Q: A leucine on a loop of the target, an acylphosphatase from a Poribacteria bacterium, sits ringed by hydrophobic side chains from a designed nanobody.

The target is: MVVAFDVRVSGRVQGVGYRYYARACADTAGVAGYVRNVPNGMVEAVIVGSAEACDEMLRALRKGPLGGRVDDVTAHRLSPPPRYDDFRVTY

The starting binder is: QVQLQESGGGLVQAGGSLRLTCALSERFSANLNLGWFRQPPGKEREFVASLLWFVVLTHYTDSVKGRFTISRDNAENTLYLQMNSLKTEDTAVYYCAAMKFSYFGGNLSKLYWGQGTQVTVSS

The two are predicted to dock like this:
């Protein structure tokens, strides 16, 4: 069963390596999608995978990289799940 | 299991320099994010600097930018923190940290810490 989420992350999450942290986590979990910085200072992601992999990914996104501070993570289910072949850092 | 050992701490006058060294038990690889943290007296541990292995990106807390430099030596499997223009506010126990990306029983990363090395900056 493939599920997908649209994710928004707030805090000190830009300029701290967050997007590369997210890619490393996604590669480890086998999650596809993307991550990008958005103009309002947040990070946006789409994550696609099994329910278990997405749950693990969401927990990782709340943790964040060594130099960051995650204040909030919101996630909304996407239906139907979009298709992605890999997990990419976009701009 | 990543083991980390810091060295190079000591007593130094304000305006002086120190170079901290962290020996890692495993070779540097794309699945490691490395950093330095510090714990000033009576305060919580705080971020100082990090280095992303694969893309060679560095990040610093604002109070150390332009004074501290994080770097690595792959052949010696060692992480460094060069600290210049030291201030009394830099007095702290400095910790080396590694975040390893792998599956750890439902988690996608694990954070490893060294034992710390004391840096004391006197005025």
């Amino acid at each position: 069963m493939v599920v997908a989420f649209d994710v928004r992350v707030s805090g000190r999450v830009q300029g701290v390596g967050y997007r590369y942290y997210a890619r490393a986590c996604a590669d480890t979990a086998g999650v596809a999608g993307y991550v990008r910085n958005v103009p309002n200072g947040m990070v946006e992601a789409v994550i696609v995978g099994s329910a278990e992999a997405c749950d693990e990914m969401l927990r990782a996104l709340r943790k964040g990289p060594l130099g960051g501070r995650v204040d909030d993570v919101t996630a909304h289910r996407l239906s139907p799940p979009p298709r992605y072949d890999d997990f990419r850092v976009t701009y | 299991q990543v083991q980390l050992q810091e060295s190079g701490g000591g007593l130094v006058q304000a305006g002086g320099s120190l170079r901290l060294t962290c020996a890692l038990s495993e070779r540097f690889s794309a699945n490691l994010n490395l950093g330095w943290f510090r714990q000033p007296p009576g305060k919580e541990r705080e971020f100082v600097a990090s280095l992303l292995w694969f893309v060679v990106l560095t990040h610093y807390t604002d109070s150390v930018k332009g004074r501290f430099t994080i770097s690595r030596d792959n052949a010696e499997n060692t992480l460094y923190l060069q600290m210049n223009s030291l201030k009394t506010e830099d007095t702290a126990v400095y910790y080396c940290a590694a975040m390893k990306f792998s599956y750890f029983g439902g988690n996608l990363s694990k954070l490893y810490w060294g034992q710390g090395t004391q840096v004391t900056v006197s005025s």

How should I read replacements in this binder?

A: Each candidate is compared with the working design, the best so far. Numbering is sequential along each chain and follows no antibody scheme. All structures and binding outcomes are computational estimates, and none has been measured.

Q: Binder Leu108 nestles among the target's helical Cys25, Thr28, Ala29, Glu56, Met57 and Ala60. Does leucine 108 to tryptophan push affinity up or down?

A: Far down, by prediction. No reliable binding pose emerges, probably because the double ring is too big for this pocket.

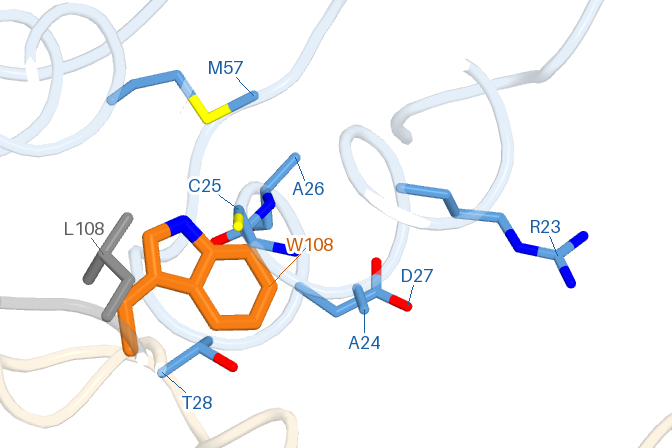
Leucine 108 to tryptophan, overlaid near target Cys25, Thr28 and Met57, with the old side chain gray, the new orange and the target blue. Only one of the repeated predictions is pictured each time, with dashes for its possible hydrogen bonds; the text goes by what most predictions agree on, which may be fewer bonds.

Q: With leucine 108 to threonine in that same pocket, would the complex be more or less stable?

A: Much less stable in the model, with no convincing pose. Threonine is likely too short and polar to fill the space.

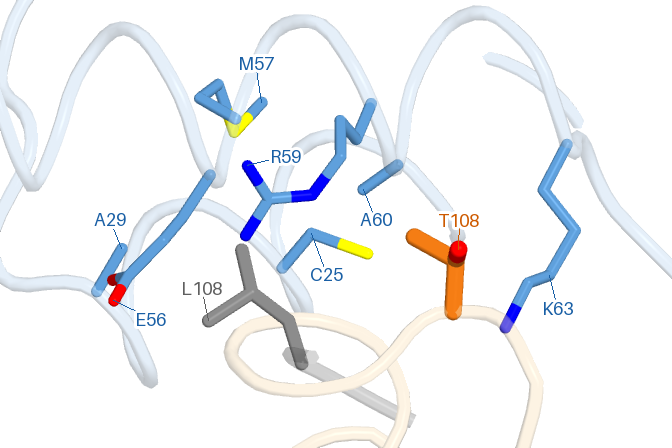
Leucine 108 to threonine, overlaid near target Cys25, Met57 and Ala60.

Q: Binder Ser109 grazes target Tyr21 and Lys63. What affinity change is expected for serine 109 to lysine?

A: A large predicted decrease, with no settled pose. A long, positive side chain may be repelled by target Lys63.

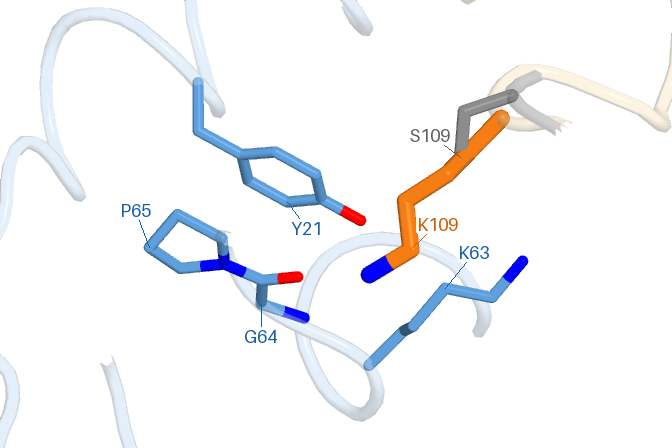
Serine 109 to lysine, overlaid near target Tyr21 and Lys63.

Q: Binder Asn33 and Leu34 skim that loop leucine, target Leu66, while binder Leu111 rests against it. Claim: asparagine 33 to tyrosine, leucine 34 to phenylalanine and leucine 111 to arginine together leave binding about equal. True or false?

A: False; predicted binding is far worse. The candidate has no dependable pose. Crowding around the loop is plausible, but no single replacement can be blamed.

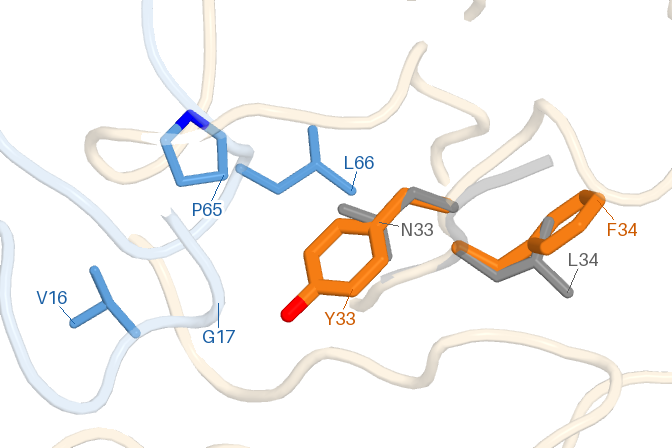
Asparagine 33 to tyrosine and leucine 34 to phenylalanine, overlaid near target Pro65 and Leu66.

Q: Binder Met99 touches target Tyr21 and Leu66, binder Tyr103 hydrogen-bonds to target Glu56, and binder Leu111 meets target Leu66. Do methionine 99 to leucine, tyrosine 103 to arginine and leucine 111 to aspartate move affinity up or down?

A: Up, by prediction, and this becomes the working design. Leu99 keeps the same partners, Arg103 forms a salt bridge with target Glu56 and hydrogen-bonds to the backbone of target Thr28 and Ala29, and Asp111 pairs with target Lys63. Binder Asn33 and Ser109 gain hydrogen bonds to the target's Leu66 backbone and Lys63 respectively, while binder Leu57 leaves target Tyr20. Matching charges probably helps, though the replacements cannot be separated here.

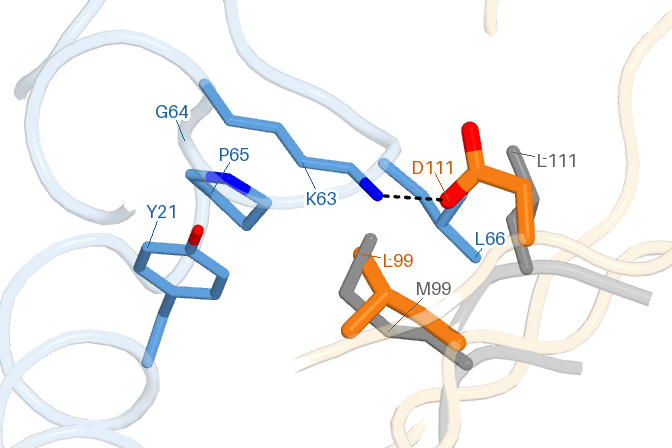
Methionine 99 to leucine and leucine 111 to aspartate, near target Tyr21, Lys63 and Leu66.

Q: Binder Phe101 lies against target Tyr21, Ala24 and Cys25. Would phenylalanine 101 to glutamate make the complex more or less stable?

A: Much less stable, as computed, with no trustworthy pose. Burying a charge on this largely nonpolar patch is probably costly.

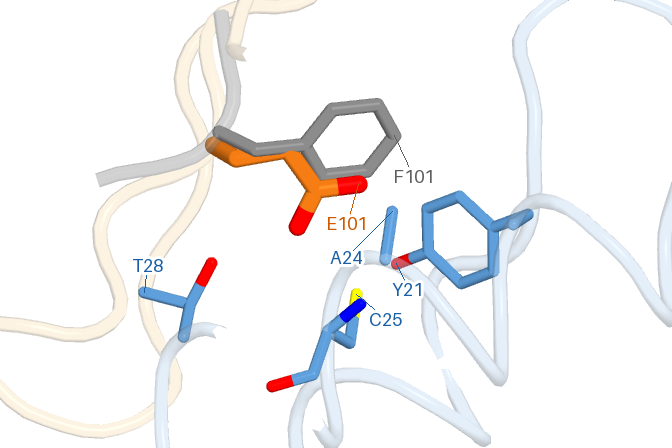
Phenylalanine 101 to glutamate, overlaid near target Tyr21, Ala24 and Cys25.

Q: Binder Asp111 has its salt bridge to target Lys63. How should affinity change with aspartate 111 to tyrosine?

A: A decrease is predicted. Tyrosine contacts target Lys63 and Leu66 and hydrogen-bonds to the target's Gly64 backbone. That apparently fails to repay the loss of the salt bridge and of the hydrogen bonds from binder Asn33 and Ser109.

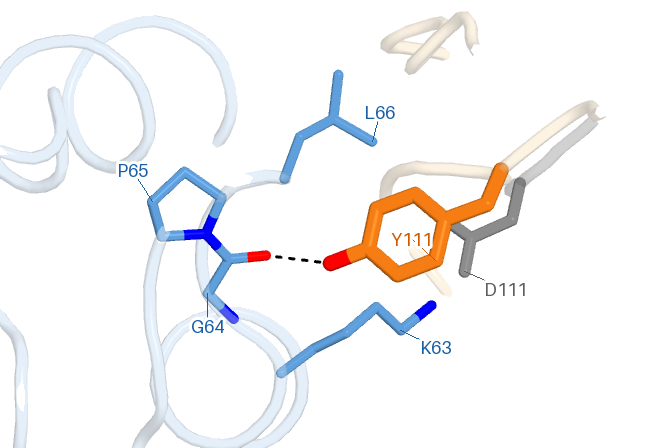
Aspartate 111 to tyrosine, near target Lys63, Gly64 and Leu66.

Q: Binder Leu52 touches target Tyr20, while binder Leu99 and Phe101 share target Tyr21. Claim: a candidate with leucine 52 to glutamine, leucine 99 to phenylalanine and phenylalanine 101 to tyrosine binds about as well as the working design. True or false?

A: False; modelled binding is far worse, without a clear pose. Added polarity, added bulk or both could be responsible.

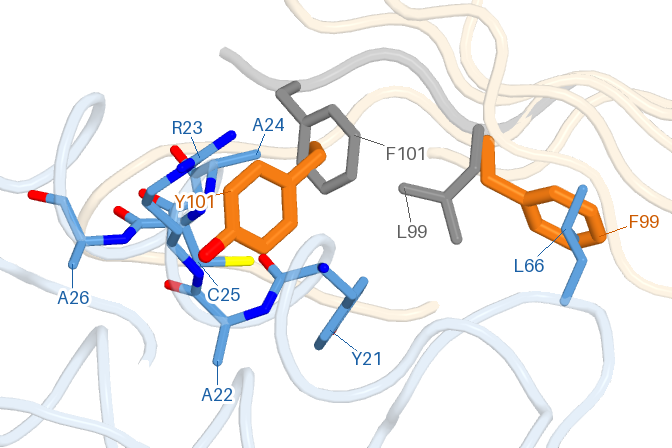
Phenylalanine 101 to tyrosine and leucine 99 to phenylalanine, overlaid near target Tyr21, Ala24 and Leu66.

Q: Binder Gly35 only just reaches target Leu66. Does glycine 35 to valine send affinity up or down?

A: Sharply down, in the prediction. No credible pose appears, suggesting there is little room for a branched side chain.

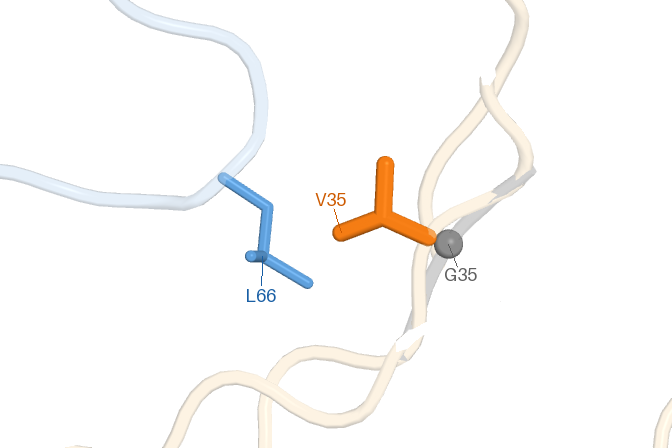
Glycine 35 to valine, overlaid near target Leu66.

Q: Binder Leu57 now lacks a steady contact, binder Asn107 brushes target Arg59, and binder Leu108 fills its pocket. With leucine 57 to isoleucine, asparagine 107 to arginine and leucine 108 to phenylalanine, is the complex more or less stable?

A: Much less stable, by prediction. Ile57 reaches target Tyr20 and Arg107 still only brushes target Arg59, but Phe108 holds no steady contact and binder Arg103 loses its salt bridge. The vacated pocket is a likely cause, though it is not isolated.

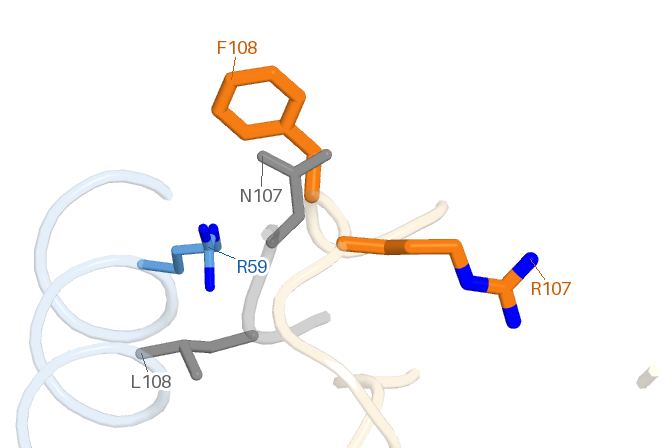
Leucine 108 to phenylalanine and asparagine 107 to arginine, overlaid near target Arg59.

Q: The backbone of binder Gly106 hydrogen-bonds to target Arg59. What is the expected affinity change for glycine 106 to leucine?

A: A large computed decrease, with the pose left uncertain. This binder loop may need glycine's flexibility or small size to turn against the helices.

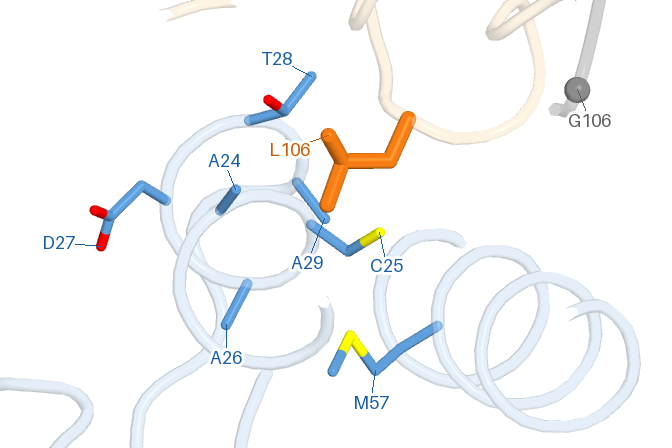
Glycine 106 to leucine, overlaid near target Cys25, Thr28 and Met57.

Q: Binder Arg103 engages target Thr28, Ala29 and Glu56. Claim: arginine 103 to glycine makes little difference to binding. True or false?

A: False; predicted binding is far weaker. Glycine scarcely reaches target Thr28, and binder Ser109 also loses its hydrogen bond. Arginine's salt bridge and hydrogen bonds seem to anchor the whole loop.

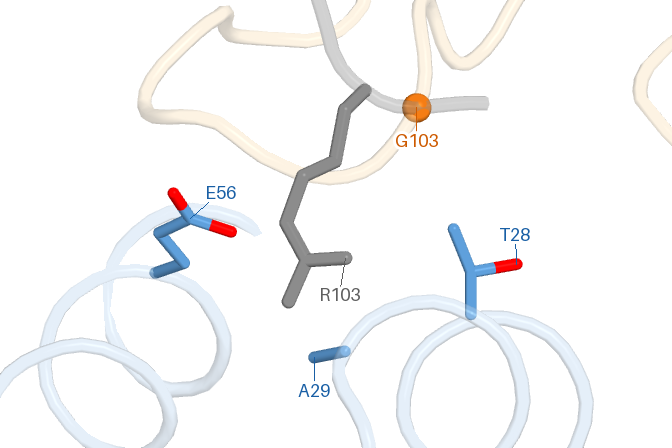
Arginine 103 to glycine, near target Thr28, Ala29 and Glu56.

Q: Binder Leu52 leans on target Tyr20. In your view, does leucine 52 to phenylalanine take affinity up or down?

A: Up, as modelled, and the replacement joins the working design. Phe52 keeps target Tyr20 and adds target Gly17 and Tyr21, so the broader ring probably covers this aromatic patch more fully.

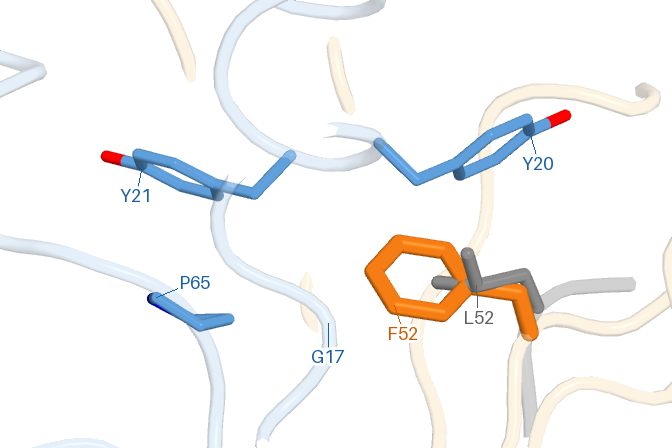
Leucine 52 to phenylalanine, near target Gly17, Tyr20 and Tyr21.

Q: Binder Ser50 makes glancing contact with target Leu66. Would serine 50 to isoleucine leave the complex more or less stable?

A: Far less stable, the prediction says, with no reliable pose. As at binder position 35, extra bulk may take space that target Leu66 needs.

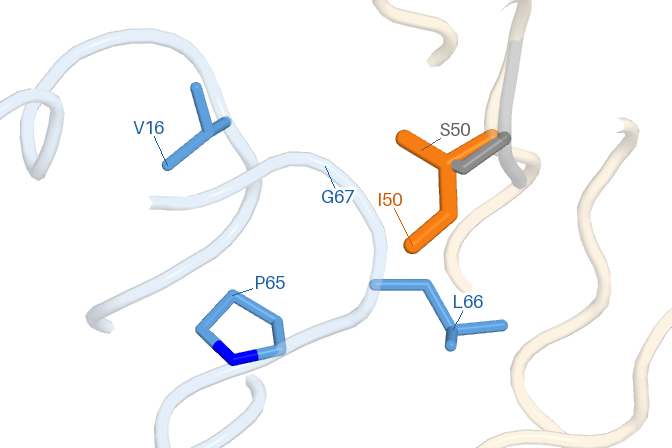
Serine 50 to isoleucine, overlaid near target Val16, Leu66 and Gly67.

Q: Binder Asn33 bonds to the target's Leu66 backbone, binder Arg103 holds target Thr28 and Glu56, and binder Leu108 sits between the helices. What affinity change follows asparagine 33 to arginine, arginine 103 to tyrosine and leucine 108 to phenylalanine?

A: A large decrease is expected, and no pose is convincing. Losing the salt bridge and overfilling the pocket could both contribute, but the shares are unknown.

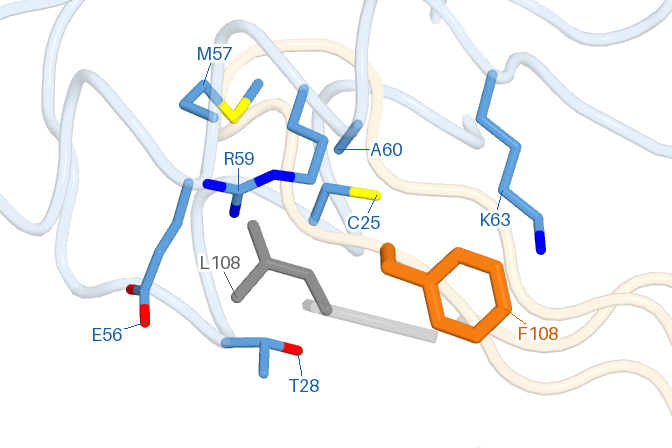
Leucine 108 to phenylalanine, overlaid near target Cys25, Met57 and Ala60.

Q: Binder Asn33 touches target Leu66 as well as bonding to its backbone. Claim: with asparagine 33 to glutamine, candidate and working design bind about equally. True or false?

A: False; the candidate is predicted to bind better and becomes the working design. Gln33 makes the same contacts, so they do not explain the gain. Its extra length might ease the hydrogen bond's geometry.

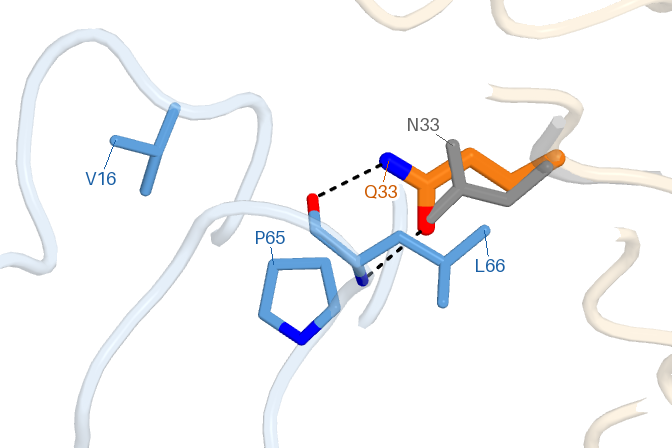
Asparagine 33 to glutamine, near target Val16, Pro65 and Leu66.

Q: Binder Arg103 spans target Thr28, Ala29 and Glu56. Does arginine 103 to threonine push affinity up or down?

A: Down, by prediction. Threonine touches target Glu56 but cannot pair with its charge, and binder Gly106 loses its bond to target Arg59. New contacts elsewhere, including a hydrogen bond from binder Asn31 to target Thr28, apparently fall short of compensating.

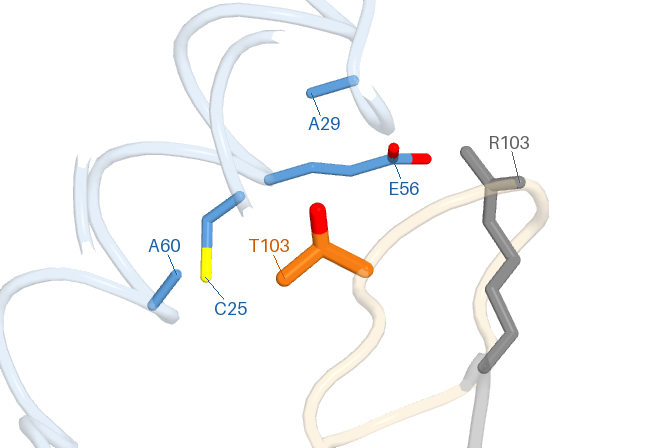
Arginine 103 to threonine, overlaid near target Ala29 and Glu56.

Q: Binder Leu108 still occupies the pocket around target Cys25, Met57 and Ala60. Is the complex more or less stable with leucine 108 to glutamine?

A: Much less stable, as computed. Glutamine finds no lasting contact, and binder Arg103 and Ser109 lose hydrogen bonds to target Thr28 and Lys63 respectively. Roughly matching size seems insufficient when the side chain is polar.

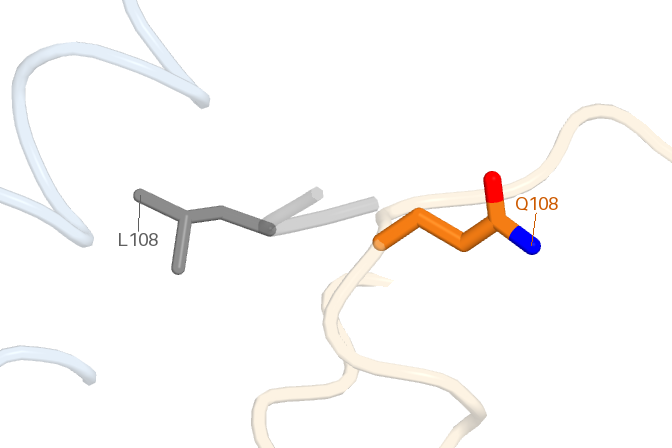
Leucine 108 to glutamine, with the old binder overlaid on the new pose.

Q: Binder Gln33 holds target Leu66, binder Thr58 has no regular partner, and binder Arg103 pairs with target Glu56. What is the expected affinity change for glutamine 33 to arginine, threonine 58 to alanine and arginine 103 to tyrosine?

A: A large predicted decrease, with no dependable pose. Disturbing polar contacts on both sides of the site may explain it, though no one replacement is singled out.

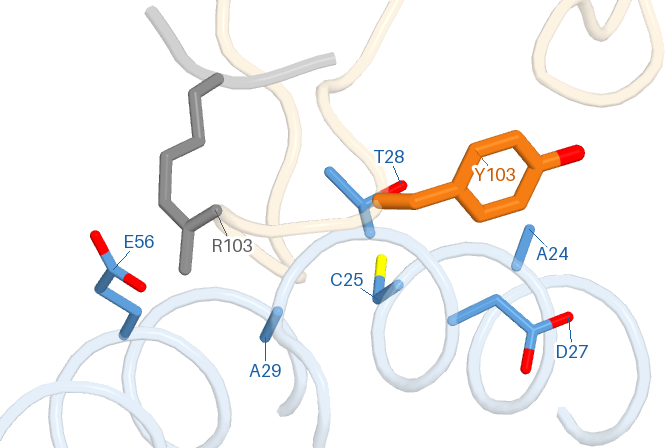
Arginine 103 to tyrosine, overlaid near target Thr28, Ala29 and Glu56.

Q: Which design is best overall?

A: The one carrying Gln33, Phe52, Leu99, Arg103 and Asp111. Its interface is modelled with confidence, and its predicted binding is far better than the starting binder's.

Its sequence is: QVQLQESGGGLVQAGGSLRLTCALSERFSANLQLGWFRQPPGKEREFVASLFWFVVLTHYTDSVKGRFTISRDNAENTLYLQMNSLKTEDTAVYYCAALKFSRFGGNLSKDYWGQGTQVTVSS

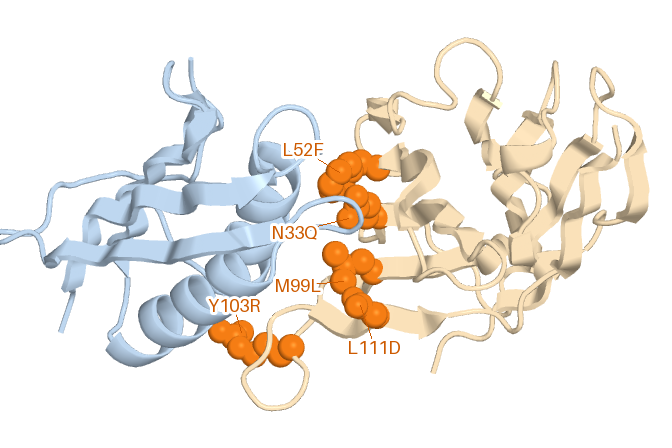
The whole final complex, with the target pale blue, the binder pale orange and side chains that differ from the start as orange spheres.

Q: What does this target want from a binder?

A: The predictions favor hydrophobic contact in three places. Binder Leu108 fills the pocket between the helices. Binder Phe52 and Phe101, with Leu99, cover the patch around target Tyr20 and Tyr21. Binder Phe37 and Phe47 cradle target Leu66, while the amide of binder Gln33 bonds to its backbone. Alongside these, they favor complementary charges: binder Arg103 for target Glu56, and binder Asp111 for target Lys63.

In the binder, they argue against aromatic or polar residues at 108, a negative charge at 101, lysine at 109, and added bulk at Gly35, Ser50 or Gly106.